# Mutating a nanobody against a DUF4177 domain-containing protein

Target, a DUF4177 domain-containing protein from Desulfovibrionaceae: MDYEYKTVPAPMVLSIKTEKEAEQAIYNFGNMINREAGDGWEFHSMETITTEEAPGCFSGGKATTRHYNMLIFKREKPTSGE

Starting nanobody and first template, numbered sequentially: QVQLQESGGGLVQAGGSLRLSCVASGRINDYYIMVWFRQAPGKERKFVAAIFNKEPQYAESVKGRFTISRDNAKNTVHLQMNSLKPEDTAVYYCHSYRVRSKRKYWGKGTQVTVSS

Predicted complex (target, then binder):
Amino acid sequence: MDYEYKTVPAPMVLSIKTEKEAEQAIYNFGNMINREAGDGWEFHSMETITTEEAPGCFSGGKATTRHYNMLIFKREKPTSGE
Amino acid sequence: QVQLQESGGGLVQAGGSLRLSCVASGRINDYYIMVWFRQAPGKERKFVAAIFNKEPQYAESVKGRFTISRDNAKNTVHLQMNSLKPEDTAVYYCHSYRVRSKRKYWGKGTQVTVSS
């Protein structure tokens, strides 16, 4: 069975500033998942990807570390070939 | 229709631990966001922790002390609460949001009381 994947960057569910707004943040996150699920795509997993940028050349620079939340969707590949 | 039942509440001394469980009457899968809220008397309901798929999120007031987990095979979500403080005293509610249907479910709550 051949599968293909797509990834969608996403904020964490709770990047909100107050606990009072947590319900709305949860529901907005769910709505994003629904928008990406379609055309045979189904939610597969969520992963955190860590990247590291090279330091700046002439400043004695520091590597920059960033964390990205990625939603991964999976579907069967369409019929092969033509 | 999903029904949620919390358990594991009780009275504990400050510094102690409790483990809350929330059992769902129907299958919960990765399209469910499972959430714990708490409400002290006379206060608004406040977010504690959420889990979607395997990714937890925590309120700042509980980070490092509380751990949310889920067991989809048993239709259960847990909240491990360590280093409890009197400020953690509240009714704890399990909440479930089914993403595809946008349906929301609430448990009836379990009381947690932390004495000094």

All structures and binding outcomes here are computed predictions, not laboratory measurements.

## 1. F52→K

Binder F52, in CDR2, rests against target F29, I33 and F43. Will the target be bound less tightly after F52→K?

Result: Yes, predicted binding is far weaker, and no reliable pose emerges. Lysine's charge probably suits this hydrophobic patch poorly.

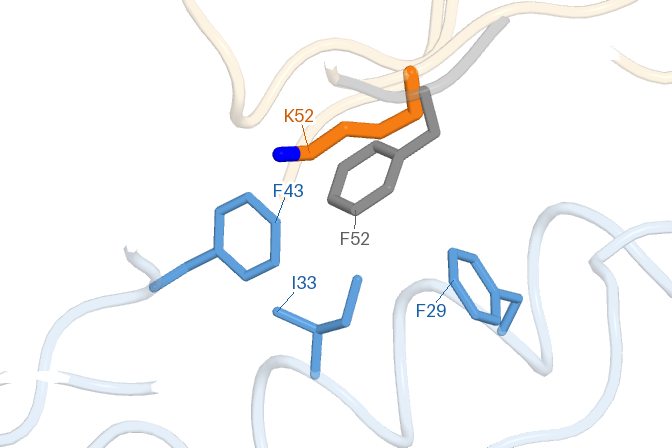
F52→K on the template's pose near target F29, I33 and F43, with the old side chain gray, the new orange and target residues blue. In every panel, a dashed line is a polar contact in that particular model; the discussion ignores those that don't recur across predictions.

## 2. I33→V, V35→S, F52→R, Y97→W

Binder I33 and V35 (CDR1) touch target I26, binder Y97 (CDR3) meets target Y27, and binder F52 covers the hydrophobic patch. Do these four mutations reduce the binder's hold?

Result: Yes, the predicted hold is greatly reduced, and the pose is uncertain. Another charge at position 52 may contribute, though no mutation is isolated.

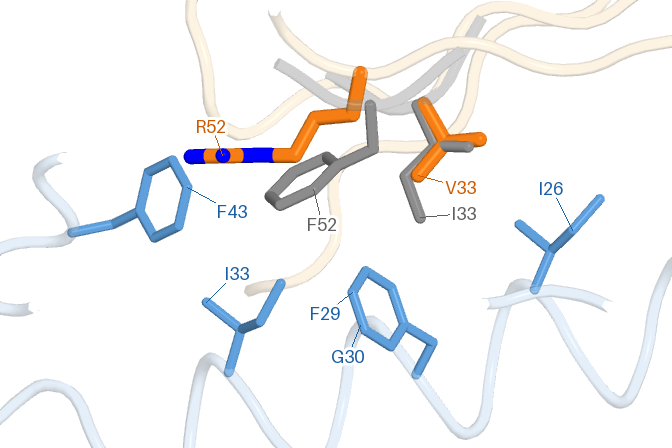
F52→R and I33→V on the template's pose, near target I26, F29, I33 and F43.

## 3. I33→D

Binder I33 leans on I26 in a target helix. True or false: with I33→D, the mutant binds less well than the template?

Result: True, it is predicted to bind less well and cannot be placed reliably. Burying aspartate against a nonpolar side chain is probably costly.

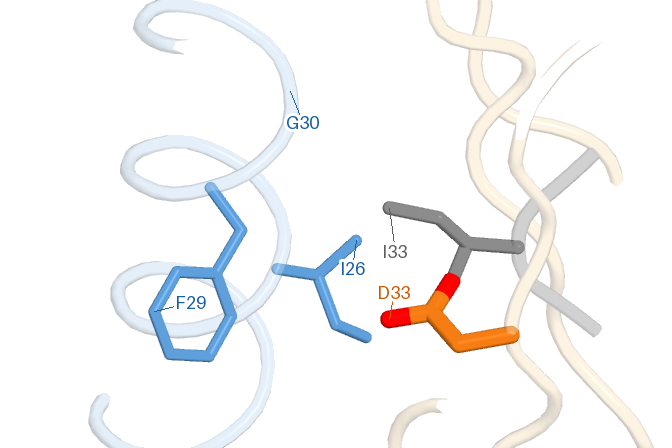
I33→D beside target I26, F29 and G30.

## 4. Y97→R

Binder Y97 lies against the target's helical Y27. Would Y97→R be worth keeping?

Result: No, computed binding declines, with no dependable pose. Flexible, charged arginine may be a poor substitute for ring-against-ring packing.

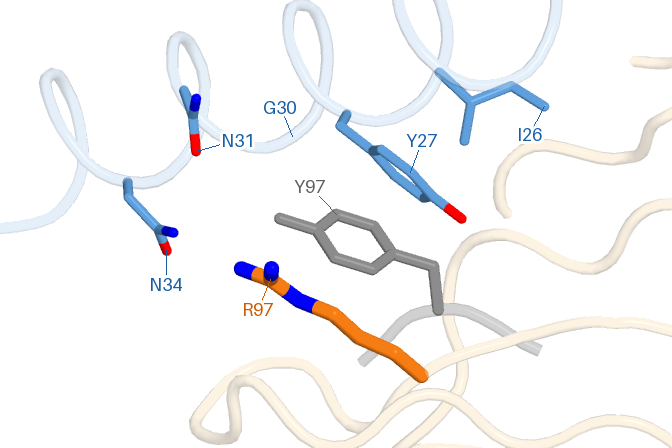
Y97→R on the template's pose, near target I26, Y27 and G30.

## 5. Y31→R, Y97→F, V99→N, K102→L

Binder Y31 (CDR1) touches target I33 and F43, hydrogen-bonding to the latter's backbone. In CDR3, Y97 meets target Y27, V99 touches target G30 and I33 while its backbone bonds to N34, and K102 grazes target N31 and N34. Is this mutant a tighter or a looser binder?

Result: Looser, by prediction, so the starting design remains the template. Lost nonpolar packing is plausible, but there is no trustworthy pose to explain it.

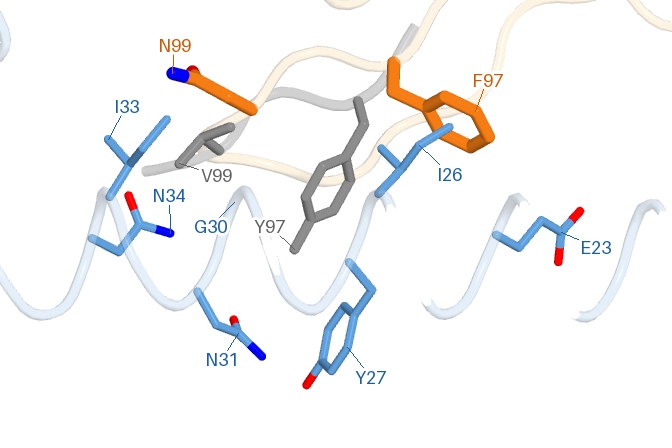
Y97→F and V99→N beside target Y27, G30, I33 and N34.

## 6. Y31→L, E55→L, R100→Y, R103→K

Binder Y31 contacts target I33 and F43, and CDR2's E55 lies against target M46. In CDR3, R100 grazes target N34 and R103 has no lasting partner. Would these mutations hurt the binder's grip?

Result: No, the predicted grip improves, and this becomes the template. Binder Y100 touches target A37 and takes over the hydrogen bond to F43's backbone. Binder L31 still meets target F43, binder L55 offers target M46 a presumably better, nonpolar partner, and binder K103 stays free. Binder F52, Q57 and Y97 gain contacts with target M46, the L14 backbone and G30, respectively. No mutation can be credited alone.

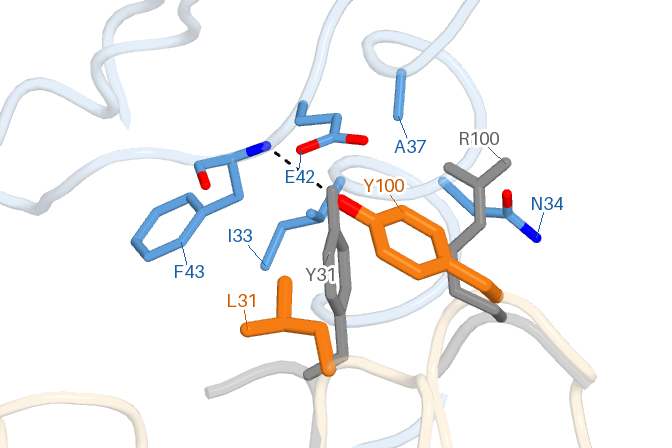
Y31→L and R100→Y beside target I33, N34, A37 and F43.

## 7. L31→F

Binder L31 rests on F43 in a target strand. Will the target be bound less tightly after L31→F?

Result: Yes, modelled binding weakens and the pose becomes uncertain. Tyrosine fitted here originally, so a ring may be awkward only now that binder Y100 also reaches target F43.

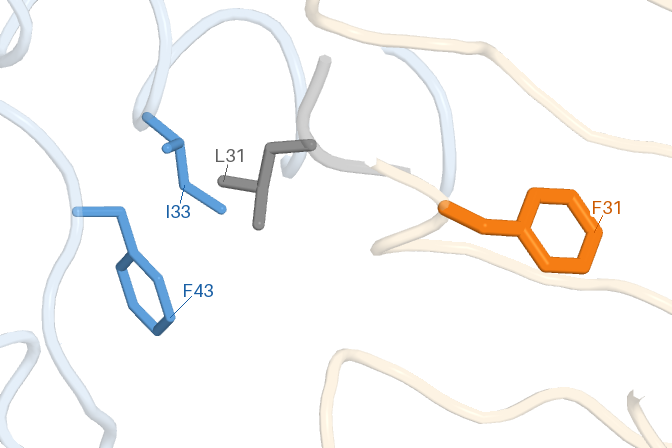
L31→F on the template's pose, near target I33 and F43.

## 8. L31→V, I33→D, L55→I

Binder L31, I33 and L55 touch target F43, I26 and M46, respectively. Do these mutations reduce the binder's hold?

Result: Yes, the computed hold falls sharply, without a convincing pose. I33→D, already unfavorable alone, is a likely contributor; the two β-branched replacements cannot be judged separately.

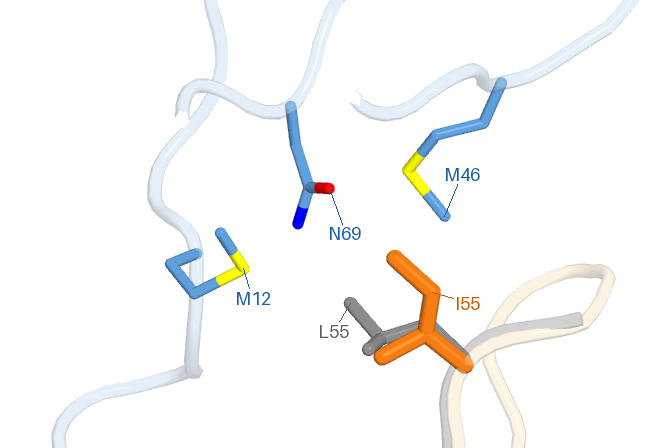
L55→I on the template's pose, near target M12, M46 and N69.

## 9. V99→I

Binder V99 sits against G30, I33 and N34 of the target helix, its backbone hydrogen-bonded to N34. True or false: V99→I binds less well than the template?

Result: False; it is predicted to bind better and becomes the template. Isoleucine keeps those contacts, and binder Y100 gains a backbone hydrogen bond to target N34. The extra carbon may fill space beside the target's glycine.

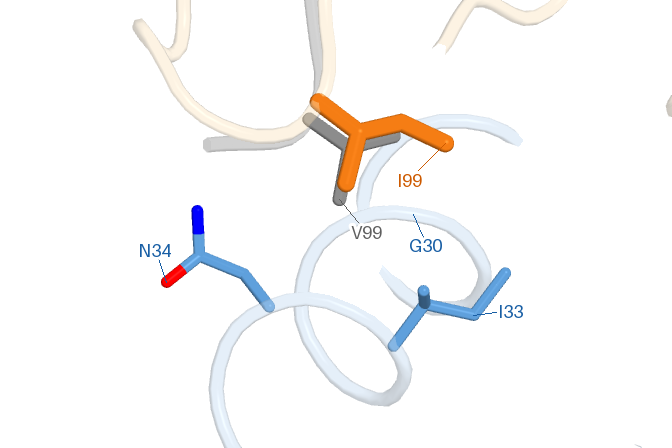
V99→I beside target G30, I33 and N34.

## 10. F52→L

Binder F52 now spans target F29, I33, F43 and M46. Would F52→L be worth keeping?

Result: No, predicted binding declines steeply. Leucine reaches only target F29, and binder Y100 loses its bond to target F43. Hydrophobicity alone seems insufficient without the ring's breadth.

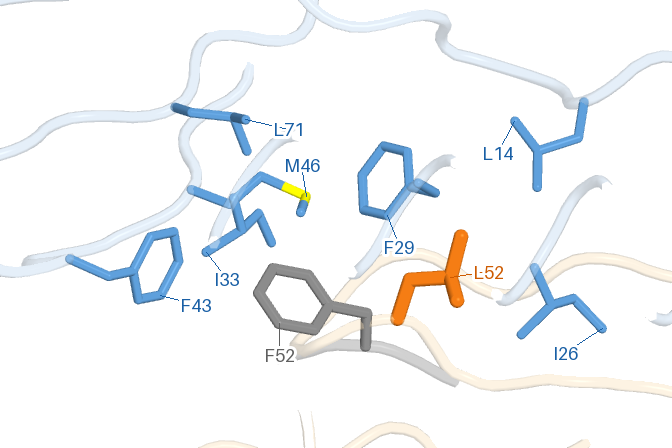
F52→L among target F29, I33, F43 and M46.

## 11. F52→I, L55→F, Y100→L

Binder F52 covers the hydrophobic patch, L55 meets target M46, and Y100 links target N34, A37 and F43. Is this mutant tighter or looser than the template?

Result: Far looser, as modelled. Binder I52 touches target L14 and F29, F55 shifts to target M12 and N69, and L100 merely brushes target N34. Binder Y97 and I99 also lose some helix contact. Removing the rings at 52 and 100 may underlie the decline.

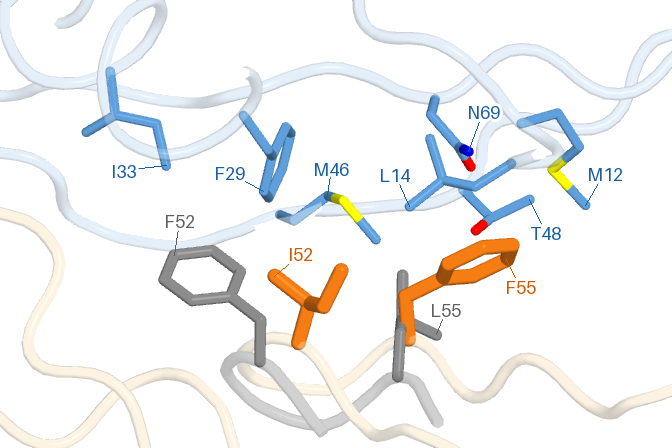
F52→I and L55→F beside target M12, L14, F29, M46 and N69.

## 12. L31→I, N53→H, Y100→F

Binder L31 touches target F43, CDR2's N53 touches target F43 and M46, and binder Y100 bonds to F43's backbone. Would these mutations hurt the grip?

Result: Yes, the expected grip is much weaker. Binder I31 keeps target F43, while H53 keeps only target M46. Binder F100 contacts target N34 and A37 but lacks the hydroxyl for the F43 bond, a plausible but unisolated cause.

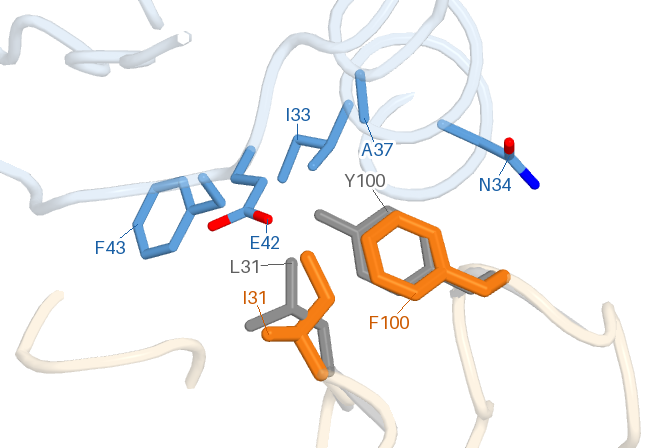
Y100→F and L31→I beside target N34, A37 and F43.

## 13. D30→S, N53→Q, Y100→R, K102→E

In the binder, D30 (CDR1) has no stable contact, N53 meets target F43 and M46, Y100 links target N34, A37 and F43, and K102 skims target N31 and N34. Will the target be bound less tightly after these mutations?

Result: Yes, less tightly in the prediction. Binder S30, Q53 and E102 behave like their predecessors, but R100 only grazes target N34, and binder Y97 and I99 lose some helix packing. Losing tyrosine seems the likeliest reason.

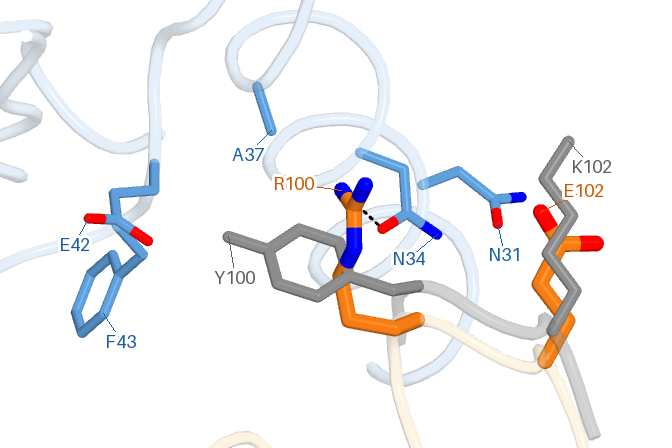
Y100→R and K102→E beside target N31, N34, A37 and F43.

## 14. Y97→L

Binder Y97 now touches target Y27 and G30 and hydrogen-bonds to N31. Does Y97→L reduce the hold?

Result: Yes, the predicted hold is far weaker, with no settled pose. Leucine offers neither ring nor hydroxyl, and either could matter.

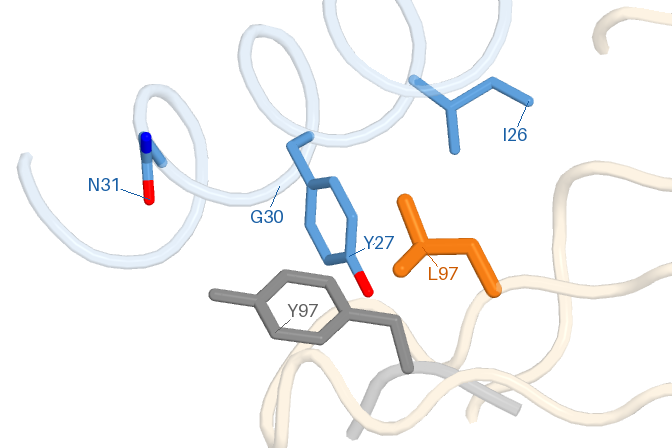
Y97→L beside target I26, Y27, G30 and N31.

## 15. Q57→Y, H95→Y, K102→E

Binder Q57 (CDR2) follows a target loop, touching V13 and L14 and bonding to the M12 and L14 backbones. In CDR3, H95 touches and hydrogen-bonds to target Y27, while K102 skims target N31 and N34. True or false: this mutant binds less well than the template?

Result: False; computed binding improves, making it the new template. Binder Y57 lies on target V13 and I16 and hydrogen-bonds to the L14, S15 and I16 backbones. Binder Y95 bonds to target E23, and E102 to target N34. Among other shifts, framework F37 moves from target E23 to E19 and A22, and binder F52 releases target I33. Fuller engagement of the loop may help, but the credit belongs to the combination.

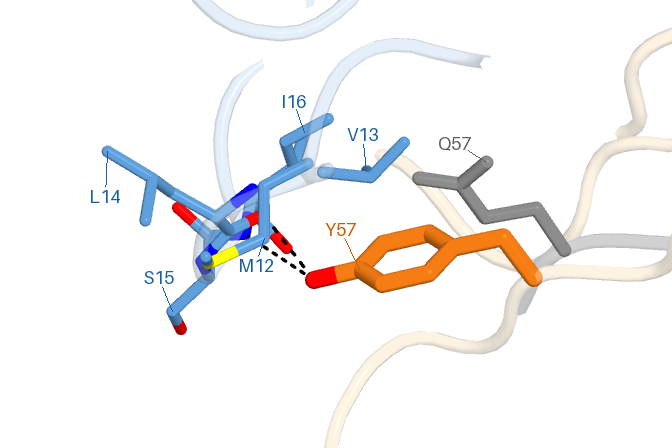
Q57→Y beside target M12, V13, L14, S15 and I16.

## 16. L31→W

Binder L31 still rests on target F43. Would L31→W be worth keeping?

Result: No, modelled binding drops greatly, leaving no credible pose. As with phenylalanine, a bulky ring may crowd the site shared with binder Y100.

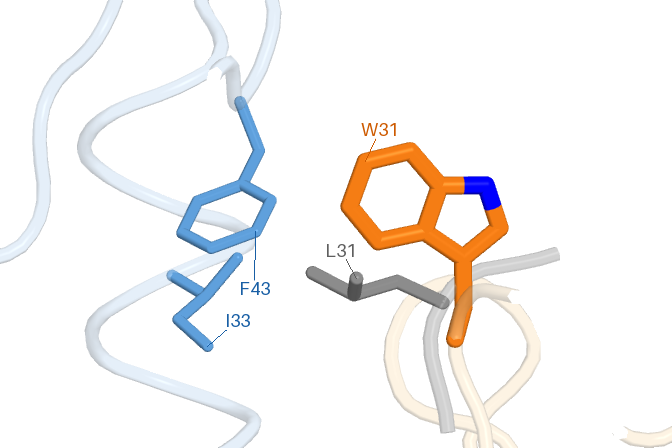
L31→W beside target I33 and F43.

## 17. K54→L, L55→F, Y100→D

Binder K54 (CDR2) bonds to target M46's backbone and forms a salt bridge with E47. Binder L55 touches target M46 and N69, and Y100 bonds to target F43. Is this mutant a tighter or a looser binder?

Result: Far looser, by prediction. Binder F55 keeps both partners, but L54 disengages, D100 only brushes target N34, and binder V35 loses target I26. The missing polar links probably matter, though their effects cannot be separated.

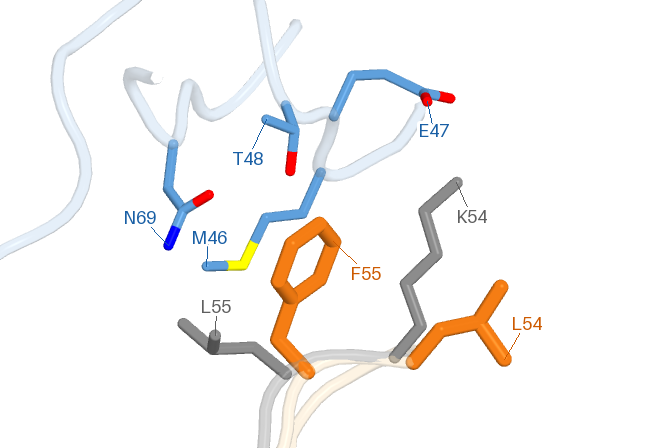
L55→F and K54→L beside target M46, E47, T48 and N69.

## What does this target want from a binder?

The best design is mutant 15, carrying Y31→L, E55→L, Q57→Y, H95→Y, V99→I, R100→Y, K102→E and R103→K. It is predicted to bind far better than the start, with moderate confidence in its interface.

Final sequence: QVQLQESGGGLVQAGGSLRLSCVASGRINDLYIMVWFRQAPGKERKFVAAIFNKLPYYAESVKGRFTISRDNAKNTVHLQMNSLKPEDTAVYYCYSYRIYSEKKYWGKGTQVTVSS

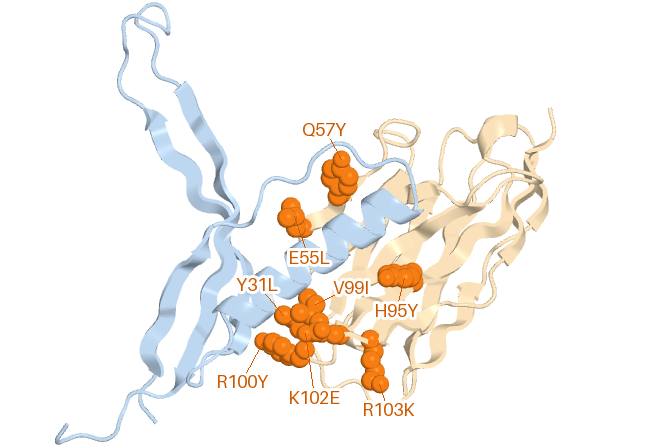
The final complex, with the target pale blue, the binder pale orange and mutated side chains as orange spheres.

The predictions favor a hydrophobic center on the binder: phenylalanine at 52 across target F29, F43 and M46, isoleucine at 33 against target I26, and tyrosine at 97 and isoleucine at 99 along the target helix. Leucine suits position 31 and, on evidence from combined mutations only, 55.

Around this center, they favor binder tyrosines at 57 and 100 that hydrogen-bond to the target's backbone, with binder K54, Y95 and E102 pairing with target E47, E23 and N34, respectively. None of these was tested alone.

They disfavor charge at binder positions 33, 52 and 97, aliphatic replacements for the rings at 52 and 97, and large rings at 31 once Y100 is present. Every mutant that gave up Y100 was also predicted to bind worse.